Swapping residues in a nanobody against a DUF1492 domain-containing protein

The target is a DUF1492 domain-containing protein: MTVKEFLNDVRRQHARVEACKERLKEIECEVISLKSPQLGDKIQSNSVKSLDEVICRLELKRAETSREFIRLMDMQDKAETLISCEKDHDRWSVLYRRYILNQKWEKIAAEINLDLRWIYRLHGQGLVDLENTPLKATIDM

The starting nanobody, numbered sequentially like the target, is: QVQLQESGGGLVQAGGSLRLSCAASGSSVSDNPVTWYRQAPGKQREWVATMDPKGLTVYASSVEGRFTLSRDNAKNTVYLQMNSLKPEDTAVYYCNLEEDFDDYWGQGTQVTVSS

Co-folded model of the target and the binder:
């Protein structure tokens, strides 16, 4: 596994956790709706699920979201340790913003105040630096 | 299923030129960044050049001014034109296409530069 593949796996896990959190919000809203007294409009209640079913789904989704978040934290700890091997501050900042903060390239360029071409250069050089570190071996676990 | 095929490698004298091709299927070189890497025997993989979806190109300092990226969207192919080749450019060259969080790699093409 290359350093790039590992670091993109971290970004993938981050996106998975965000999707879980969004789904969790939807289920929480459904619970709130089922607990609320209905006002005099019956038309929108044609397919109301039982509260017990939705609460069960909520608890299962909370457990899943917690497991995925813990996995993300573990992956981010490994990624931060690997990225800390980068001694060039600008290369480090690009790697950190891309892979830990999950920023898009244009945002990274704006935050560092460099044009996009320089961001891509710093990124390419930074990945090579990480590929050459002894700590790379820890991502093959 | 995304697949990449590198081609165009070979043996060339120092000072010569080669053009490498990275033909993609299952994903678009116009929608995803494409990067060339190289790996010499006994060494770790090294970044060479990147083209982003908008066509912006960037090069490692060791090849800047000698190598040029281009693409042909109709053929879904990225090219690496390598001029003024040096023996230290000898390596297996790999292309990478990054689609969202997935990295796709070709099998590589050997470039050998004799002194």
């Amino acid at each position: 596994m290359t350093v790039k593949e590992f670091l993109n796996d971290v970004r993938r896990q981050h996106a998975r956790v965000e999707a879980c959190k969004e789904r969790l919000k939807e289920i929480e809203c459904e619970v709130i709706s089922l607990k609320s007294p209905q006002l005099g409009d019956k038309i929108q209640s044609n397919s109301v699920k039982s509260l017990d079913e939705v609460i069960c789904r909520l608890e299962l989704k909370r457990a899943e979201t917690s497991r995925e978040f813990i996995r993300l934290m573990d992956m981010q700890d490994k990624a931060e340790t690997l990225i800390s091997c980068e001694k060039d501050h600008d290369r480090w900042s690009v790697l950190y913003r891309r892979y830990i903060l999950n920023q898009k390239w244009e945002k990274i360029a704006a935050e560092i105040n460099l044009d996009l071409r320089w961001i891509y250069r710093l990124h390419g050089q930074g990945l090579v630096d990480l590929e050459n570190t002894p700590l790379k071996a820890t991502i093959d676990m | 299923q995304v697949q990449l095929q590198e081609s165009g490698g070979g043996l060339v004298q120092a000072g010569g030129s080669l053009r490498l091709s990275c033909a993609a299927s299952g994903s678009s070189v116009s929608d995803n960044p494409v990067t060339w890497y190289r790996q010499a025997p006994g060494k770790q993989r090294e970044w060479v050049a990147t083209m982003d979806p908008k066509g912006l190109t960037v090069y490692a300092s060791s090849v800047e001014g000698r190598f040029t990226l281009s693409r042909d969207n109709a053929k879904n192919t990225v090219y690496l034109q390598m001029n003024s080749l040096k023996p230290e450019d000898t390596a297996v060259y790999y292309c990478n296409l990054e689609e969202d969080f997935d990295d796709y790699w070709g099998q590589g093409t050997q470039v050998t530069v004799s002194s």

All structures and binding effects here are computed, not measured.

The binder's Lys54, in CDR2, only grazes the target's Glu106. Does swapping Lys54 to Arg help or harm predicted binding? Neither, really, and the starting design remains the running best. Arg54 forms a salt bridge with Glu106, but the new pairing brings no evident gain.

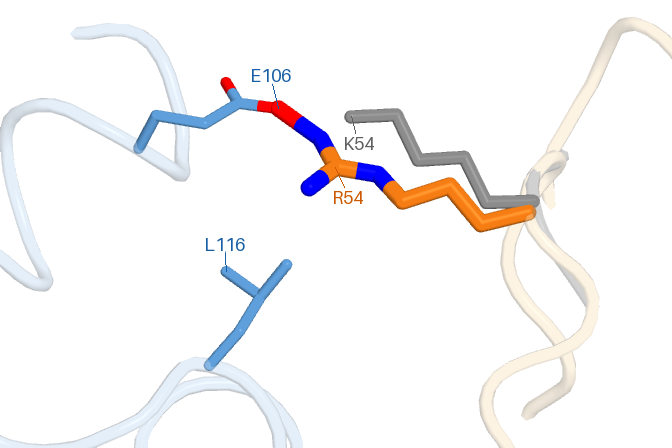
Lys54 to Arg, with the old side chain in gray, the new one in orange and the target's Glu106 and Leu116 in blue. Dashes in these pictures mark polar contacts in a single prediction; the discussion ignores those that don't recur across predictions.

Nearby, the binder's Leu56 rests against the target's Leu116, Arg117 and Tyr120. Would Leu56 to Ile disrupt binding? No, predicted binding looks undisturbed, and the running best is unchanged. Ile56 meets the same residues, which suggests that this patch accepts either hydrophobic shape.

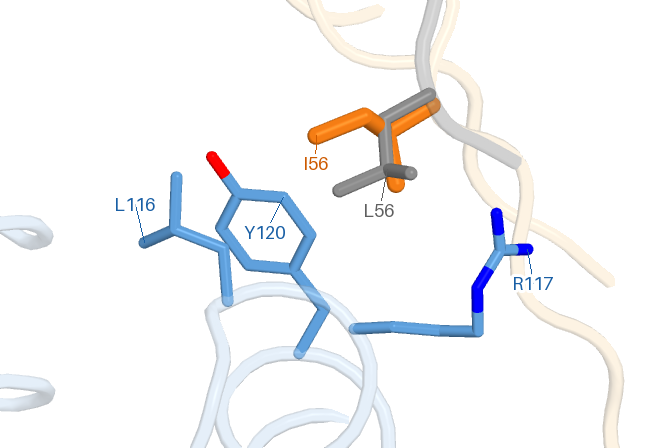
Leu56 to Ile, beside the target's Leu116, Arg117 and Tyr120.

In CDR3, the binder's Asn96 makes only faint contact with the target's Lys4. Is the Asn96 to Leu design predicted to bind more strongly? No, it appears to bind far more weakly and is dropped. Leu96 has no lasting contact with the target. The binder's Glu98 loses its links to the target's Asn8 and Arg11, while the binder's Asp100 gains a salt bridge with Arg11, and packing shifts around the target's Tyr120. The small polar asparagine may help hold the loop in place.

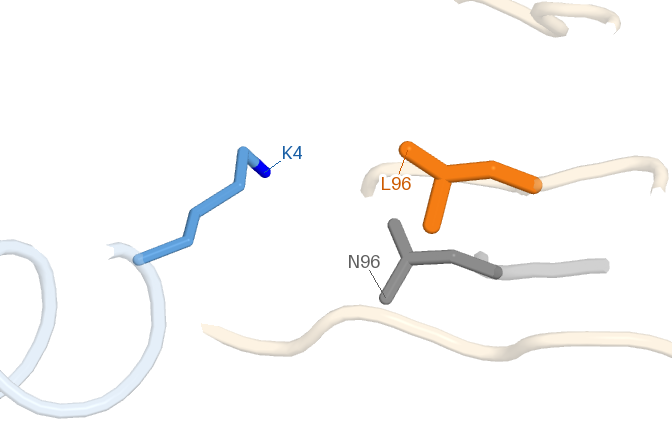
Asn96 to Leu, with the target's Lys4.

The binder's Val58, in CDR2, lies against the target's Arg117, Tyr120 and Arg121. Does Val58 to Thr help or harm predicted binding? It harms it greatly, so the swap is discarded. The nanobody can no longer be placed reliably on the target. Threonine is close to valine in shape, so the likely cost is a polar hydroxyl where a methyl group was packed.

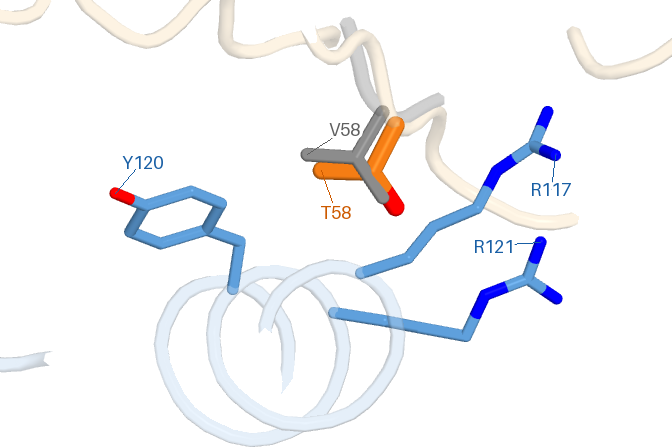
Val58 to Thr, with the target's Arg117, Tyr120 and Arg121.

In the binder's CDR3, Asp102 forms a salt bridge with the target's Arg12. Its neighbor Asp103 forms one with the target's Lys4, touches Glu5 and hydrogen-bonds to Asn8. Would Asp102 to Asn together with Asp103 to Gly disrupt binding? Yes, predicted binding is severely disrupted, and both aspartates stay. No dependable bound arrangement emerges. Removing two negative charges opposite a basic helix is a plausible cause, though the blame cannot be divided between the swaps.

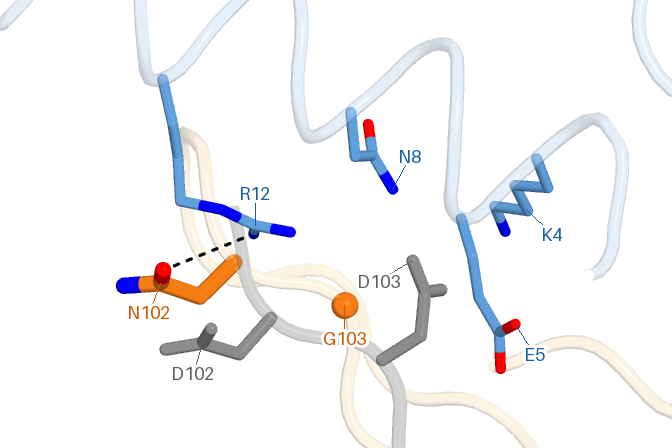
Asp102 to Asn and Asp103 to Gly, with the target's Lys4, Glu5, Asn8 and Arg12.

The binder's Phe101, also in CDR3, nestles against the target's Arg11, Arg12 and Ala15, with a backbone hydrogen bond to Arg12. Is the Phe101 to Trp design predicted to bind more strongly? No, it appears far weaker and is set aside. Its position on the target becomes uncertain, perhaps because the double ring is too bulky for this stretch of helix.

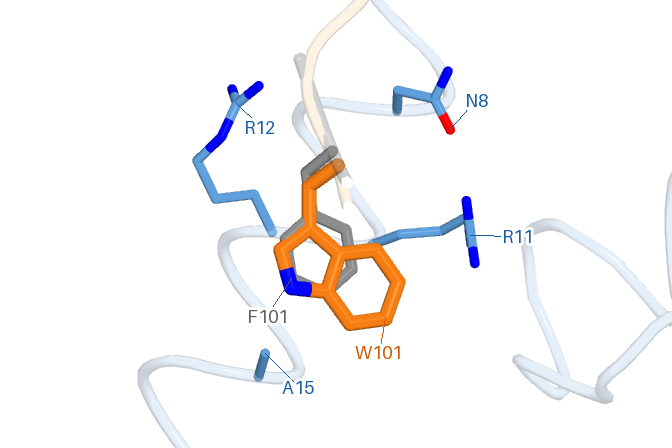
Phe101 to Trp, with the target's Asn8, Arg11, Arg12 and Ala15.

The binder's Asp102 pairs its charge with the target's Arg12. Does Asp102 to Tyr help or harm predicted binding? It harms it, and the aspartate is kept. Tyr102 leans on Arg12, but the salt bridge is gone, and ring packing seems an incomplete substitute for the charge.

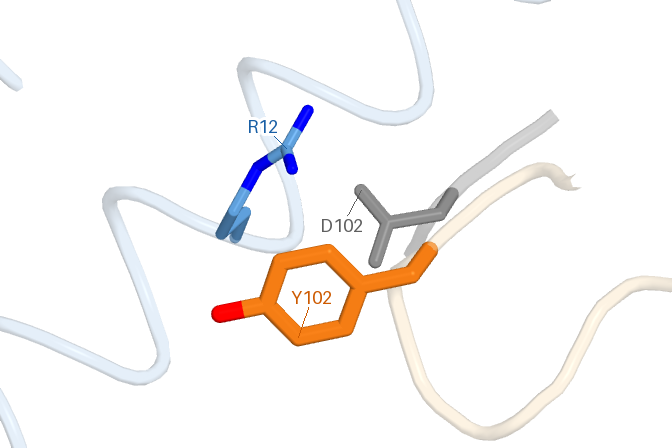
Asp102 to Tyr, beside the target's Arg12.

Back in the binder's CDR2, Leu56 touches the target's Leu116, Arg117 and Tyr120, while Val58 touches the target's Arg117, Tyr120 and Arg121. Would Leu56 to Ile together with Val58 to Ala disrupt binding? No, the pair enhances predicted binding, and this design becomes the running best. Ile56 keeps the same partners, Ala58 reaches only Arg117, and the binder's Tyr59 loses its backbone hydrogen bond to Arg121. These contacts do not explain the gain. Since Ile56 alone changes little, the alanine probably matters, alone or in combination, perhaps by easing the fit while staying nonpolar.

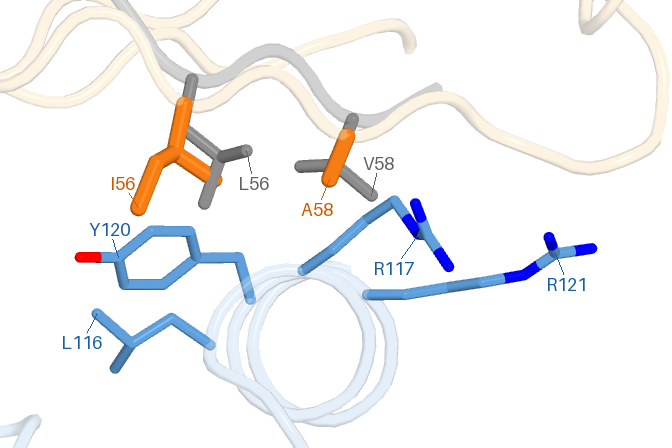
Leu56 to Ile and Val58 to Ala, with the target's Leu116, Arg117, Tyr120 and Arg121.

In this running best, the binder's Lys54 has a salt bridge with the target's Glu106, and the binder's Asp103 still engages the target's Lys4, Glu5 and Asn8. Is a design with Lys54 to Trp and Asp103 to Asn predicted to bind more strongly? No, it appears to bind far more weakly, and neither swap is kept. The modelled complex is too uncertain to read contacts from. Each swap removes a charge used in a salt bridge, so either or both could be responsible.

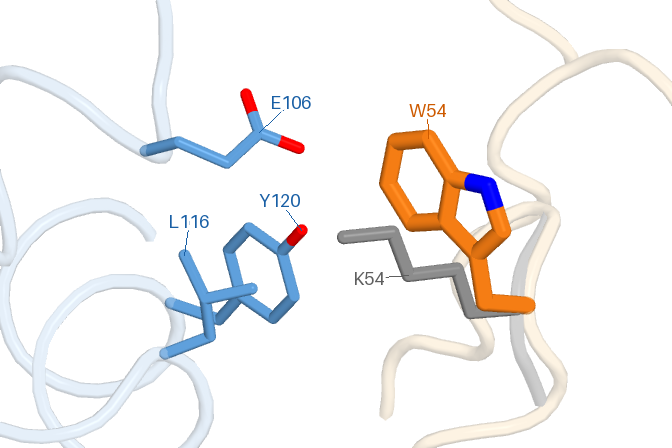
Lys54 to Trp, with the variant laid onto the earlier design's pose near the target's Glu106, Leu116 and Tyr120.

The binder's Glu98, in CDR3, forms salt bridges with the target's Lys4 and Arg11 and a hydrogen bond to Asn8. Does Glu98 to Gln help or harm predicted binding? It harms it badly, so the glutamate stays. Gln98 hydrogen-bonds to Lys4 and Asn8 but makes neither salt bridge. Because the two side chains are almost the same size, the negative charge is very likely what counts.

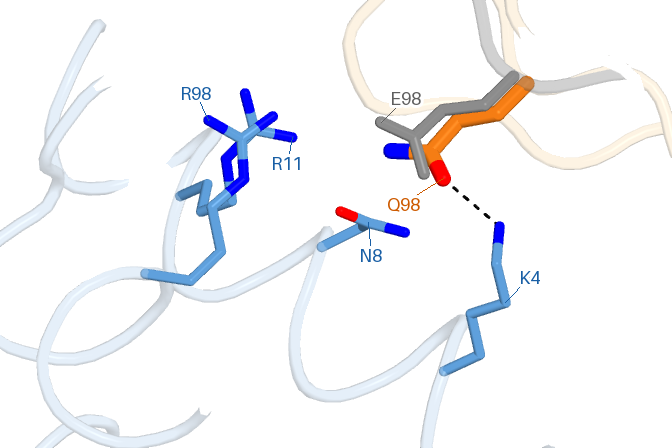
Glu98 to Gln, with the target's Lys4, Asn8, Arg11 and Arg98.

The binder's Pro33, in CDR1, makes no consistent contact with the target. Would Pro33 to Met disrupt binding? No, it enhances predicted binding, and Met33 joins Ile56 and Ala58 in the running best. The methionine settles against the target's Trp105 and Tyr120. Its long, flexible, nonpolar side chain probably helps by covering aromatic surface that proline cannot reach.

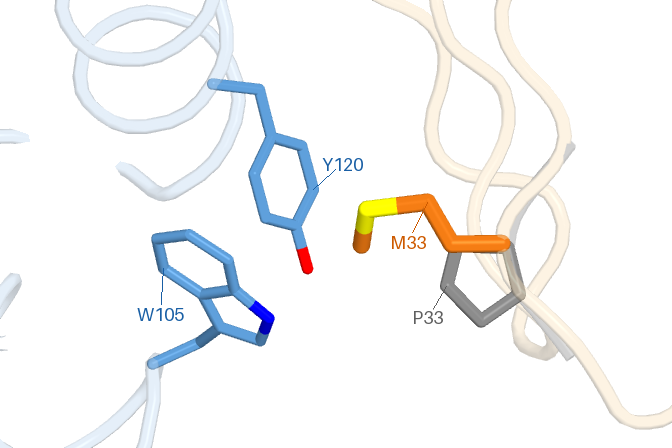
Pro33 to Met, with the target's Trp105 and Tyr120.

The binder's Phe101 still sits against the target's Arg11, Arg12 and Ala15. Is the Phe101 to Tyr design predicted to bind more strongly? No, it appears comparable, and the running best keeps phenylalanine. Tyr101 preserves the packing and the backbone hydrogen bond to Arg12. The site seems to accept a single ring, with or without a hydroxyl, more readily than tryptophan's fused pair.

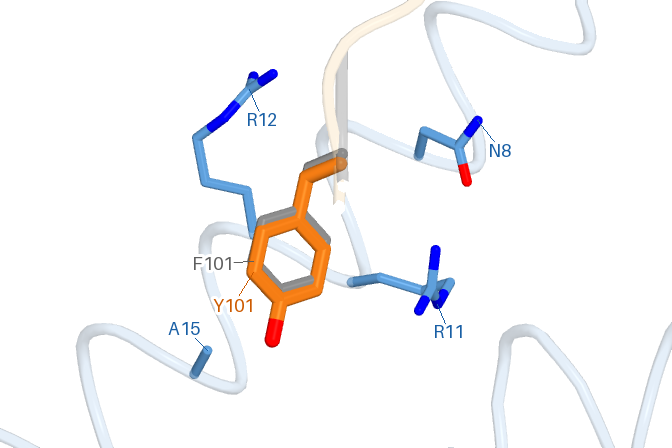
Phe101 to Tyr, with the target's Asn8, Arg11, Arg12 and Ala15.

The binder's Asp103 lies against the target's Lys4 and Glu5, with a salt bridge to the lysine and a hydrogen bond to Asn8. Does Asp103 to Arg help or harm predicted binding? It harms it severely, and the swap is dropped. No trustworthy placement of the nanobody results. A long, positive side chain probably repels Lys4 and crowds the space that aspartate fills.

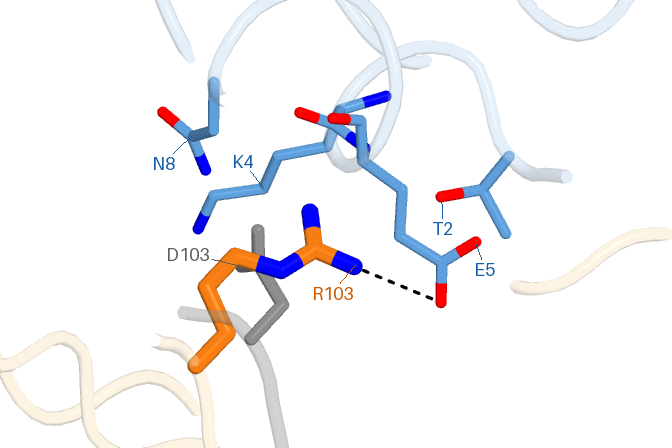
Asp103 to Arg, with the target's Thr2, Lys4, Glu5 and Asn8.

The binder's Glu98 holds the target's Lys4, Asn8 and Arg11, while the binder's Phe101 covers the target's Arg11, Arg12 and Ala15. Would Glu98 to Lys together with Phe101 to Gln disrupt binding? Yes, predicted binding falls sharply, and the running best stands. The bound geometry becomes unclear. Since merely neutralizing Glu98 is costly, reversing its charge is a likely cause, but losing the ring may also contribute.

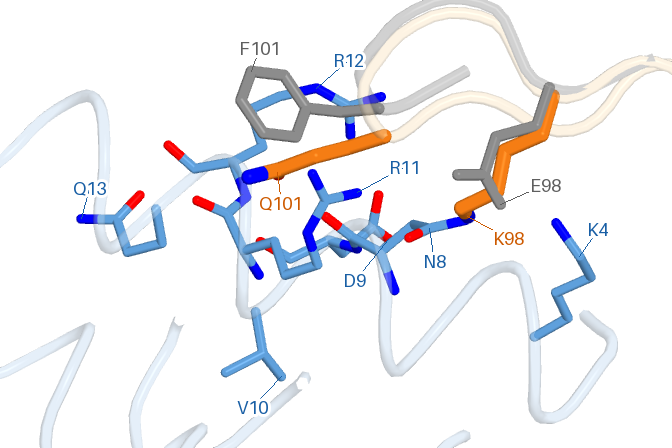
Glu98 to Lys and Phe101 to Gln, with the variant laid onto the earlier design's pose near the target's Lys4, Asn8, Arg11 and Arg12.

In CDR3, the binder's Asp100 makes a backbone hydrogen bond to the target's Arg11, and its neighbor Phe101 rests on the target's Arg11, Arg12 and Ala15. Is a design with Asp100 to Gly and Phe101 to Tyr predicted to bind more strongly? No, it appears comparable, and neither swap is carried forward. Both positions keep their contacts. A backbone bond needs no side chain, which may be why glycine can stand in for this aspartate.

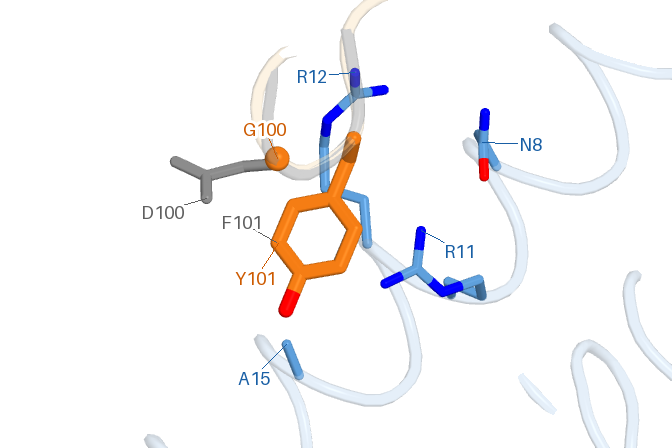
Asp100 to Gly and Phe101 to Tyr, with the target's Asn8, Arg11, Arg12 and Ala15.

The best design overall carries Pro33 to Met, Leu56 to Ile and Val58 to Ala. It is predicted to bind far better than the starting nanobody, with a confidently modelled interface. Its sequence is: QVQLQESGGGLVQAGGSLRLSCAASGSSVSDNMVTWYRQAPGKQREWVATMDPKGITAYASSVEGRFTLSRDNAKNTVYLQMNSLKPEDTAVYYCNLEEDFDDYWGQGTQVTVSS

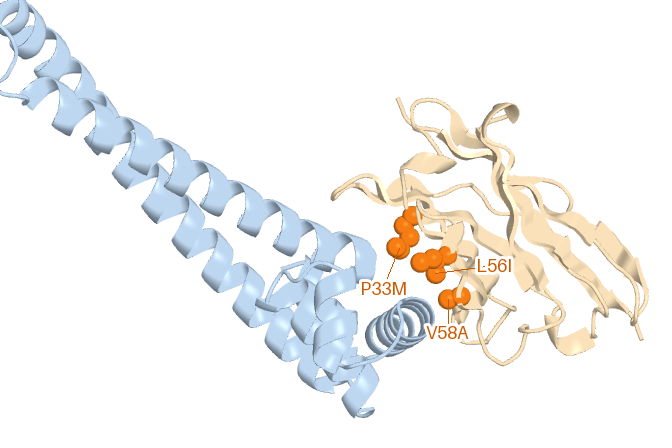
The whole final complex, with the target in pale blue, the binder in pale orange and the side chains that differ from the start as orange spheres.

Against this target, the predictions favor an acidic CDR3 facing the helix that carries the target's Lys4, Asn8, Arg11 and Arg12. On the binder, that means keeping Glu98, Asp102 and Asp103, along with Phe or Tyr at 101 and Asn96, which hydrogen-bonds to the target's Lys4 in the final design. Binder position 100 seems to contribute mainly through its backbone.

Around the target's Trp105, Leu116, Arg117 and Tyr120, the predictions favor nonpolar binder side chains: Met at 33, Ile or Leu at 56, and a small Ala at 58, which is tested only alongside Ile56. Lys and Arg serve about equally at binder position 54, opposite the target's Glu106. The binder changes that the predictions disfavor are neutralizing or reversing the salt-bridging acids of CDR3, and placing Leu at 96, Thr at 58 or Trp at 101.